Student: The target is a SPOR domain-containing protein from Rhodobacterales, possibly just one domain of it: MKASLSAEDAAVTAAIDAVSRQLSAAVTREVPADTIPKGTRLVQLGAFDSPEIAREQWDKLNRRFAVYLGSKDRVVQKATSGGRVFYRLRAMGFEDIADARRFCSALVSEKADCIPVVTR
The starting binder is a nanobody, numbered sequentially along its chain: QVQLVESGGGLVQAGGSLRLSCAASGRTDSIKTMGWFRQAPGKERESVAAIRWSDGSTHYADSVKGRFTISRDNSKNTVYLQMNSLKPEDTAVYYCAATFLSSFLGEEDYLYWGQGTQVTVSS

Computed backbone of the complex, before any changes:
């Protein structure tokens, strides 16, 4: 006996899987830091030795806090302090300072790092 | 949400010592890192020392290593900066700062700031 799925069942399953991967991974849009206007309200989620580590941390945070991060854009900003190069992990998509503060309060209450920031 | 009050600044001769204190109040249970910054006349504000709450690890600017020590009390509401072997180049306004980030970073990564305390080192 041939155990086969109908073409319609297979197509529906593939479509559901594709949507599920997109939703569960929350398609990450990354905004180049140098394109963000001055005065933009962001949050900072940490700083790391490389952009790859910063992006890995985003994925961890997005899995844990999808309700909050799923609608936000990732920003990885290269910075220098005291001669040391590092990469700030930030999130974009906040309407105002109160919105950014509410976001950070949620993360901080769960012991995650977060501060509201403004671009300059 | 977090208020920081520095104390302990003043005039001291070169080679002398001072101990700065910074008392934190308000939402102190969310603080992850505290540090000291300084700004000399005509210069940008620079990091001096920082201490991470979770494991007590510290970071120092090269110009102060071996001379300055950052520490905290057991309550975790006060940090200190012990400054030994002071030089005229250490003359600056010293600021206490706090952040909800666990990294040792630059000044824009600190959310709360004290009013500053003047340290003057005479030759």
């Amino acid at each position: 006996m041939k155990a086969s799925l109908s073409a319609e069942d297979a197509a529906v399953t593939a479509a559901i899987d594709a949507v599920s991967r997109q939703l569960s991974a929350a398609v990450t849009r990354e905004v180049p830091a140098d394109t963000i206007p001055k005065g933009t309200r962001l949050v900072q989620l940490g700083a790391f030795d490389s952009p790859e580590i910063a992006r890995e941390q985003w994925d961890k945070l997005n899995r844990r806090f999808a309700v909050y991060l799923g609608s936000k854009d990732r920003v990885v900003q290269k910075a220098t302090s005291g001669g040391r190069v590092f990469y700030r992990l930030r999130a974009m998509g906040f309407e105002d300072i109160a919105d950014a503060r509410r976001f950070c309060s949620a993360l901080v209450s769960e012991k995650a790092d977060c501060i509201p920031v403004v671009t300059r | 949400q977090v208020q920081l009050v520095e104390s302990g600044g003043g005039l001291v001769q070169a080679g002398g010592s001072l101990r700065l204190s910074c008392a934190a109040s308000g939402r102190t249970d969310s603080i992850k890192t505290m540090g000291w910054f300084r700004q000399a006349p005509g210069k940008e504000r620079e990091s001096v020392a920082a201490i991470r709450w979770s494991d007590g690890s510290t970071h120092y600017a090269d110009s102060v290593k071996g001379r300055f020590t950052i520490s905290r009390d057991n309550s975790k509401n006060t940090v200190y900066l012990q400054m030994n072997s002071l030089k005229p180049e250490d003359t600056a306004v010293y600021y206490c700062a706090a952040t909800f980030l666990s990294s040792f970073l630059g000044e824009e990564d600190y959310l709360y700031w004290g009013q500053g305390t003047q340290v003057t080192v005479s030759s």
Where do they meet?

Tutor: On target strands carrying Gln44 to Ala47, Phe86, Arg88, Ile115 and Pro116, and on the loop from Lys111 to Cys114. Every structure and binding outcome here is a computed prediction, with nothing measured. Each round makes swaps in the template, the best binder so far.

Student: The first round is D109N, in CDR3. Binder Asp109 hydrogen-bonds to target Gln44 and lies against Arg88 in a salt bridge.

Tutor: Predicted binding is far weaker, with no reliable pose. Asparagine keeps the shape but loses the charge, which probably matters beside arginine. The starting design remains the template.

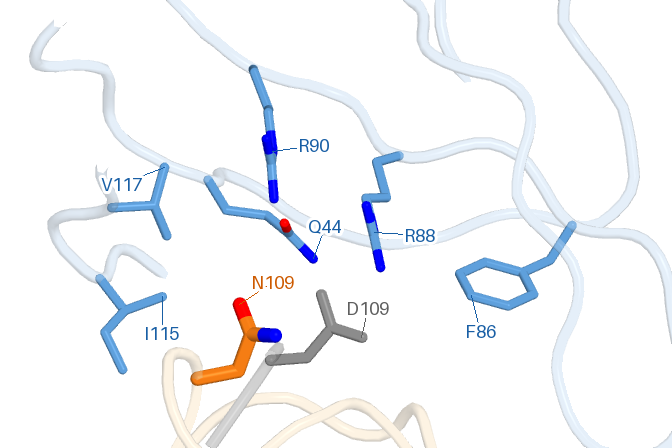
D109N near target Gln44, Arg88 and Arg90, with the old side chain gray, the new one orange and target residues blue. Here and below, any dashes link polar atoms that lie close in one sampled model; the discussion ignores those that don't recur across predictions.

Student: What about F100T? Binder Phe100 rests against target Ile115.

Tutor: It is a poorer predicted binder and is dropped. Its placement is uncertain; threonine's short, branched side chain may fit badly here.

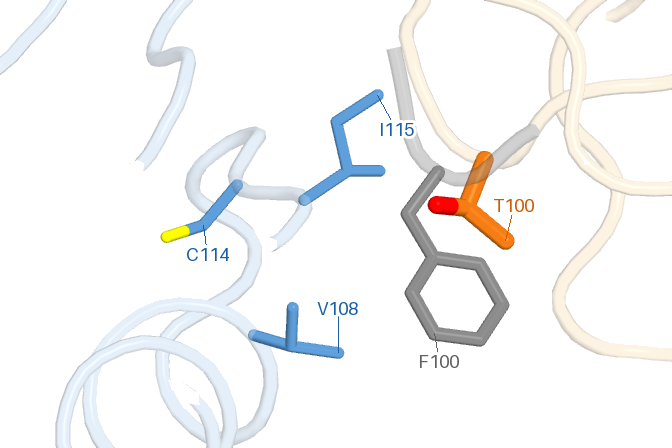
F100T beside target Val108, Cys114 and Ile115.

Student: Next come R27V and S102N together. In CDR1, Arg27 grazes target Ser105 and Val108, while binder Ser102 hydrogen-bonds to target Asp113 through both backbone and side chain.

Tutor: The modelled interface deteriorates sharply, leaving no dependable pose, so neither stays. A longer side chain could upset the bonds to Asp113, but the two effects can't be separated.

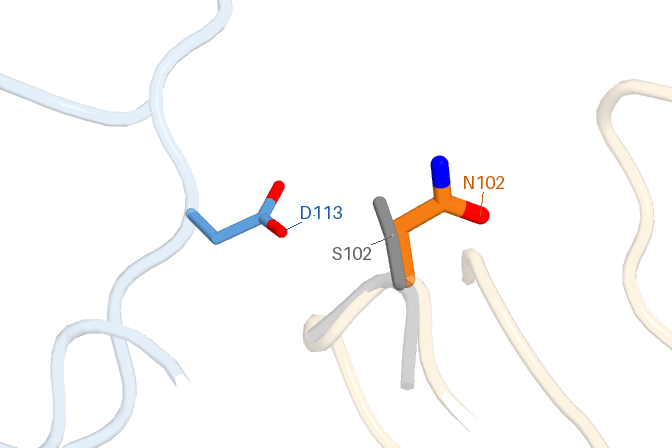
S102N with target Asp113.

Student: And L105D? Binder Leu105 sits against target Ala47 and Phe86.

Tutor: That is predicted to be very harmful and is discarded. No clear pose emerges, plausibly because a carboxylate gives up water without finding a partner on those nonpolar side chains.

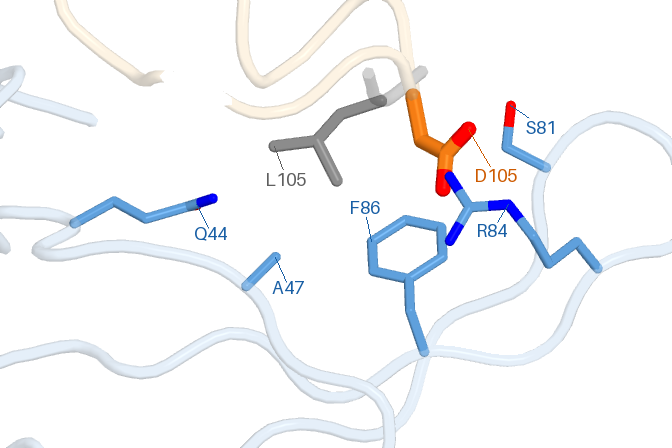
L105D, laid onto the template's pose, near target Ala47, Ser81 and Phe86.

Student: Now R27S with F100N. Binder Arg27 skims target Ser105 and Val108, and Phe100 leans on target Ile115.

Tutor: The pair gives a better predicted binder and becomes the template. Ser27 has no lasting contact, and Asn100 only brushes target Val108 and Asp113 to Ile115. These contacts don't explain the gain, and neither swap can be credited alone.

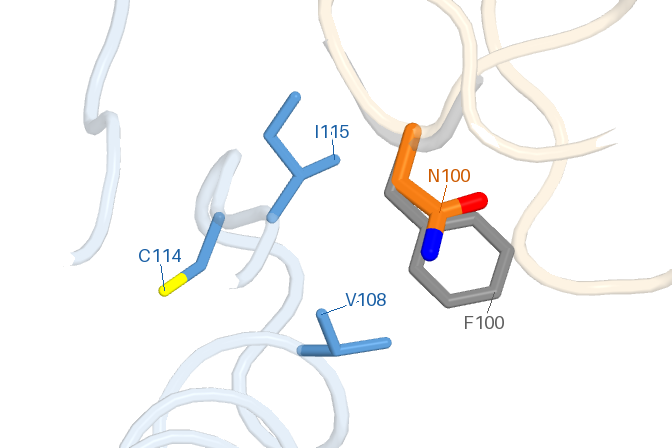
F100N alongside target Val108, Cys114 and Ile115.

Student: How does L101R fare? Binder Leu101 nestles among target Gln44, Asp113, Cys114 and Ile115.

Tutor: Predicted binding falls steeply, so leucine stays. The complex has no trustworthy pose; a long, charged side chain probably fits this snug spot poorly, even with Asp113 nearby.

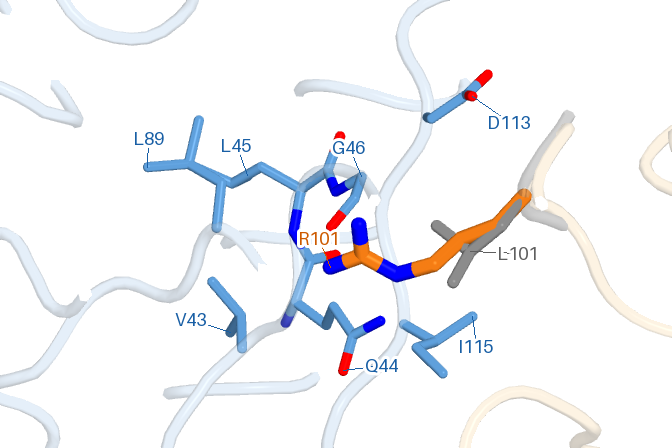
L101R, laid onto the template's pose, among target Gln44, Leu45, Gly46, Asp113 and Ile115.

Student: Then S103Q. Binder Ser103 hydrogen-bonds to the backbone of target Ala47.

Tutor: The modelled interface improves, and Gln103 joins the template. It keeps that bond and also lies against target Gly46 and Ala47, so its extra reach probably helps. Elsewhere, binder Asp109 loses its packing against target Arg88.

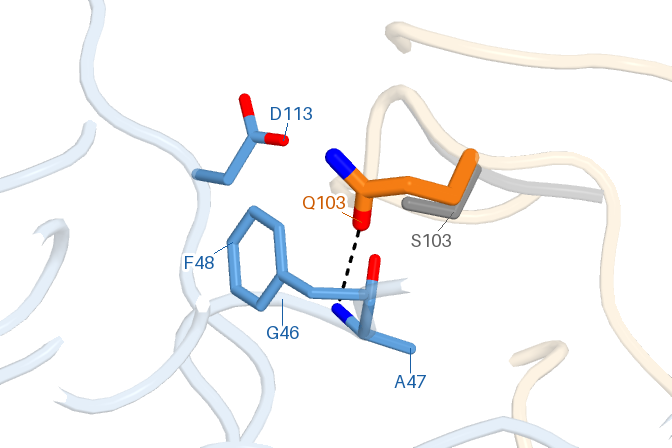
S103Q next to target Gly46, Ala47 and Phe48.

Student: What of N100V with G106K? Binder Asn100 now forms a backbone-to-backbone hydrogen bond with target Cys114 and presses against Ile115. Binder Gly106 just reaches target Ser81.

Tutor: Together they make a much poorer predicted binder, without a credible pose, and both are dropped. Valine branches close to the backbone, as threonine does, and lysine may crowd the loop. Either could be responsible.

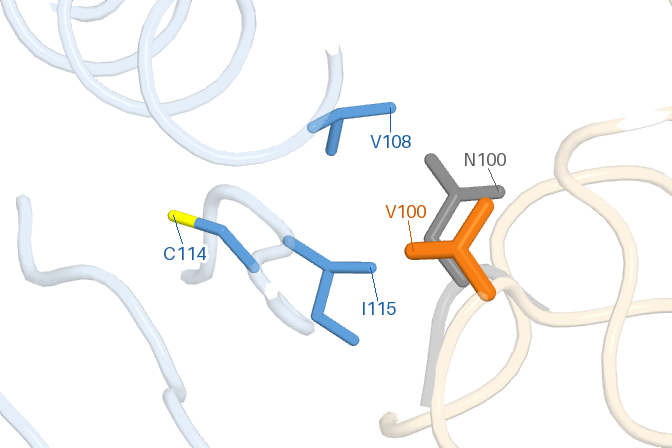
N100V near target Val108, Cys114 and Ile115.

Student: Back in CDR1, there is S30Y. Binder Ser30 lightly touches target Val108.

Tutor: It is predicted to be harmful, so serine remains. Tyr30 does settle against target Val108 and Ser109, which leaves the loss unexplained. More contact need not mean a better design.

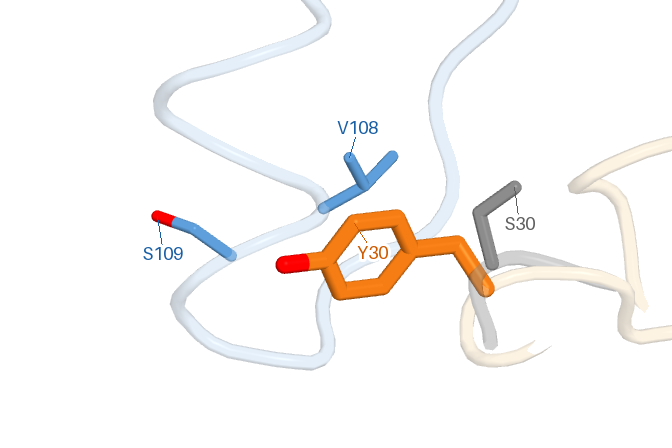
S30Y with target Val108 and Ser109.

Student: And N100I alone, replacing the asparagine that bonds to target Cys114 and contacts Ile115?

Tutor: Predicted binding is much weaker, the pose is unresolved, and Asn100 stays. Threonine, valine and isoleucine all branch at the beta carbon, unlike phenylalanine and asparagine. That branching may hinder the backbone shape needed beside Cys114.

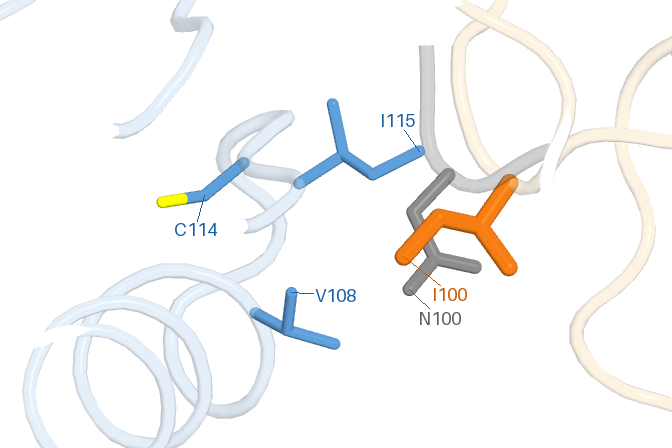
N100I beside target Val108, Cys114 and Ile115.

Student: Next is T99G. Binder Thr99 makes only glancing contact with target Ile115.

Tutor: The modelled interface deteriorates greatly, and the template is unchanged. Gly99 has no stable contact. Binder Asp109 gains packing on target Arg88 and a salt bridge to Arg90, but binder Lys32 loses its hydrogen bond to the backbone of target Lys111. Perhaps threonine braces the base of CDR3 and glycine loosens it.

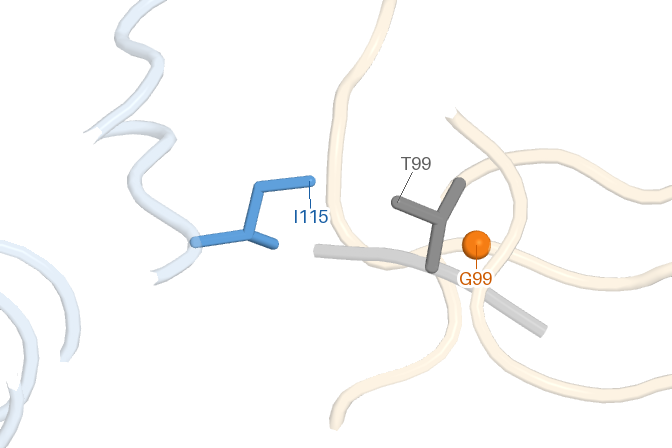
T99G with target Ile115.

Student: What does D109G do? Binder Asp109 has its hydrogen bond to target Gln44 and its salt bridge to Arg88.

Tutor: It yields a poorer predicted binder and is set aside. Gly109 merely grazes target Ile115, again suggesting that the charge matters. The contacts don't explain why asparagine cost more, though that was in a different template.

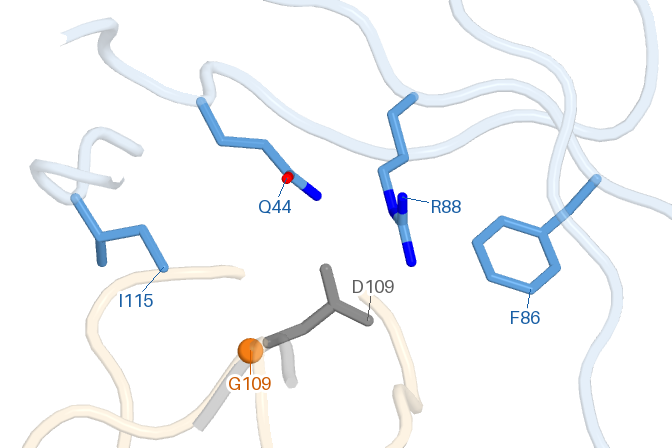
D109G near target Gln44, Phe86, Arg88 and Ile115.

Student: Then F104P. Binder Phe104 hydrogen-bonds through its backbone to target Arg84.

Tutor: This is predicted to be helpful and enters the template. Pro104 has no persistent contact itself, but neighboring Leu105 gains a backbone hydrogen bond to target Ser81 and packs against Ser81 and Arg88. Binder Gln103 loses its packing on target Gly46 and its bond to Ala47. Proline probably reshapes the loop in a way that seats Leu105 better.

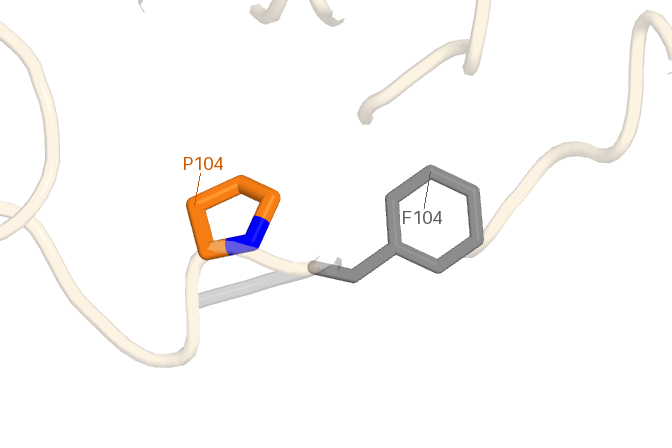
F104P, with the old binder laid onto the new pose and no target residue close enough to draw.

Student: How about D109E? Binder Asp109 now holds just the salt bridge to target Arg88.

Tutor: Predicted binding is about the same, so the template keeps aspartate. Glu109 retains the bridge, hydrogen-bonds to target Gln44 and lies against Gln44 and Ile115. Meanwhile, binder Glu108 loses packing on target Arg88, and binder Leu111 on target Pro116. The gains and losses may cancel, with charge mattering more than length.

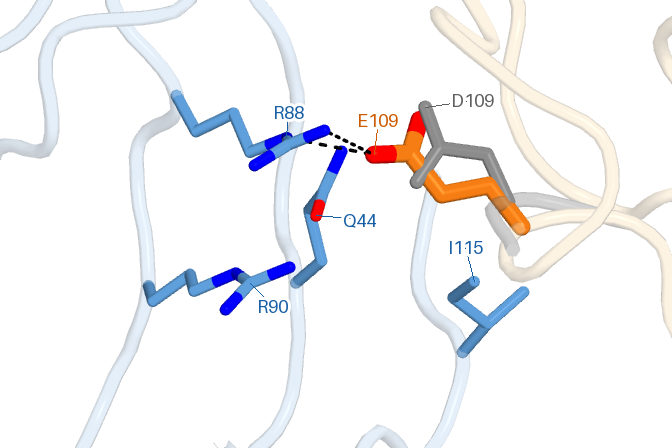
D109E among target Gln44, Arg88, Arg90 and Ile115.

Student: And L101D? Binder Leu101 is still tucked against target Gln44 and Asp113 to Ile115.

Tutor: The swap is predicted to be severely harmful, gives no convincing pose, and is dropped. Target Asp113 may repel it, but arginine also fared badly, so losing leucine's nonpolar fit is the likelier common cause.

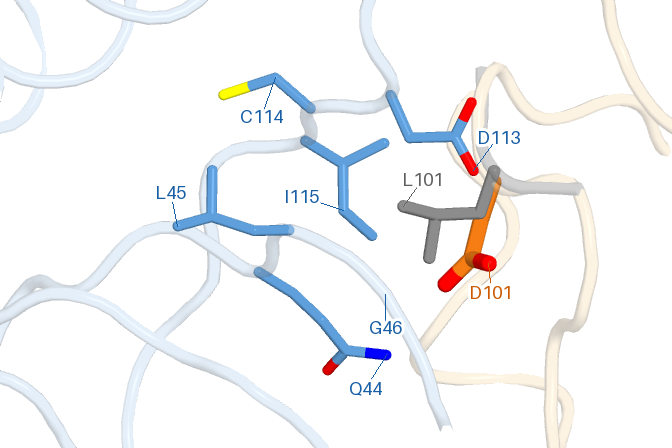
L101D, laid onto the template's pose, near target Gln44, Asp113, Cys114 and Ile115.

Student: Which design comes out best overall?

Tutor: The one carrying R27S, F100N, S103Q and F104P, a far better predicted binder than the start, with a confidently modelled interface: QVQLVESGGGLVQAGGSLRLSCAASGSTDSIKTMGWFRQAPGKERESVAAIRWSDGSTHYADSVKGRFTISRDNSKNTVYLQMNSLKPEDTAVYYCAATNLSQPLGEEDYLYWGQGTQVTVSS

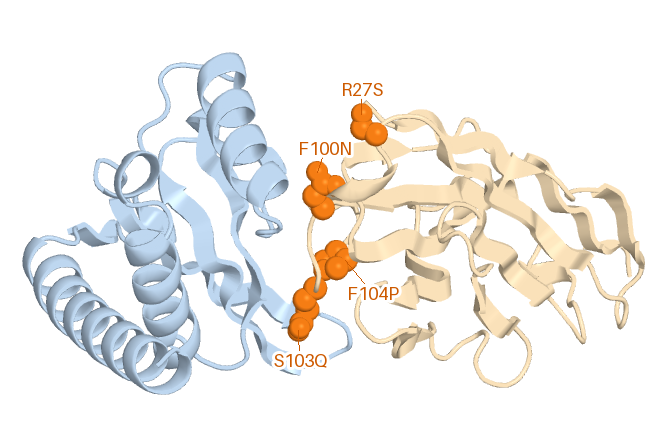
The whole final complex, target pale blue and binder pale orange, with side chains that differ from the start as orange spheres.

Student: So what does this target want from a binder?

Tutor: The predictions favor leucine at binder position 101, against target Gln44 and Asp113 to Ile115, and at 105, against target Ala47, Ser81, Phe86 and Arg88. They favor an acidic side chain at 109, facing target Arg88, which binder Glu108 also engages. Binder Lys32 and Ser102 hold target Asp113, and binder Leu111 covers target Ile115 and Pro116, although none of these binder residues is varied alone.

Around those contacts, the predictions favor Thr99, Gln103 and Pro104 in the binder, and Asn100 together with Ser27. They argue against charge at 101, aspartate at 105, a neutral residue at 109, beta-branching at 100, glycine at 99 and tyrosine at 30.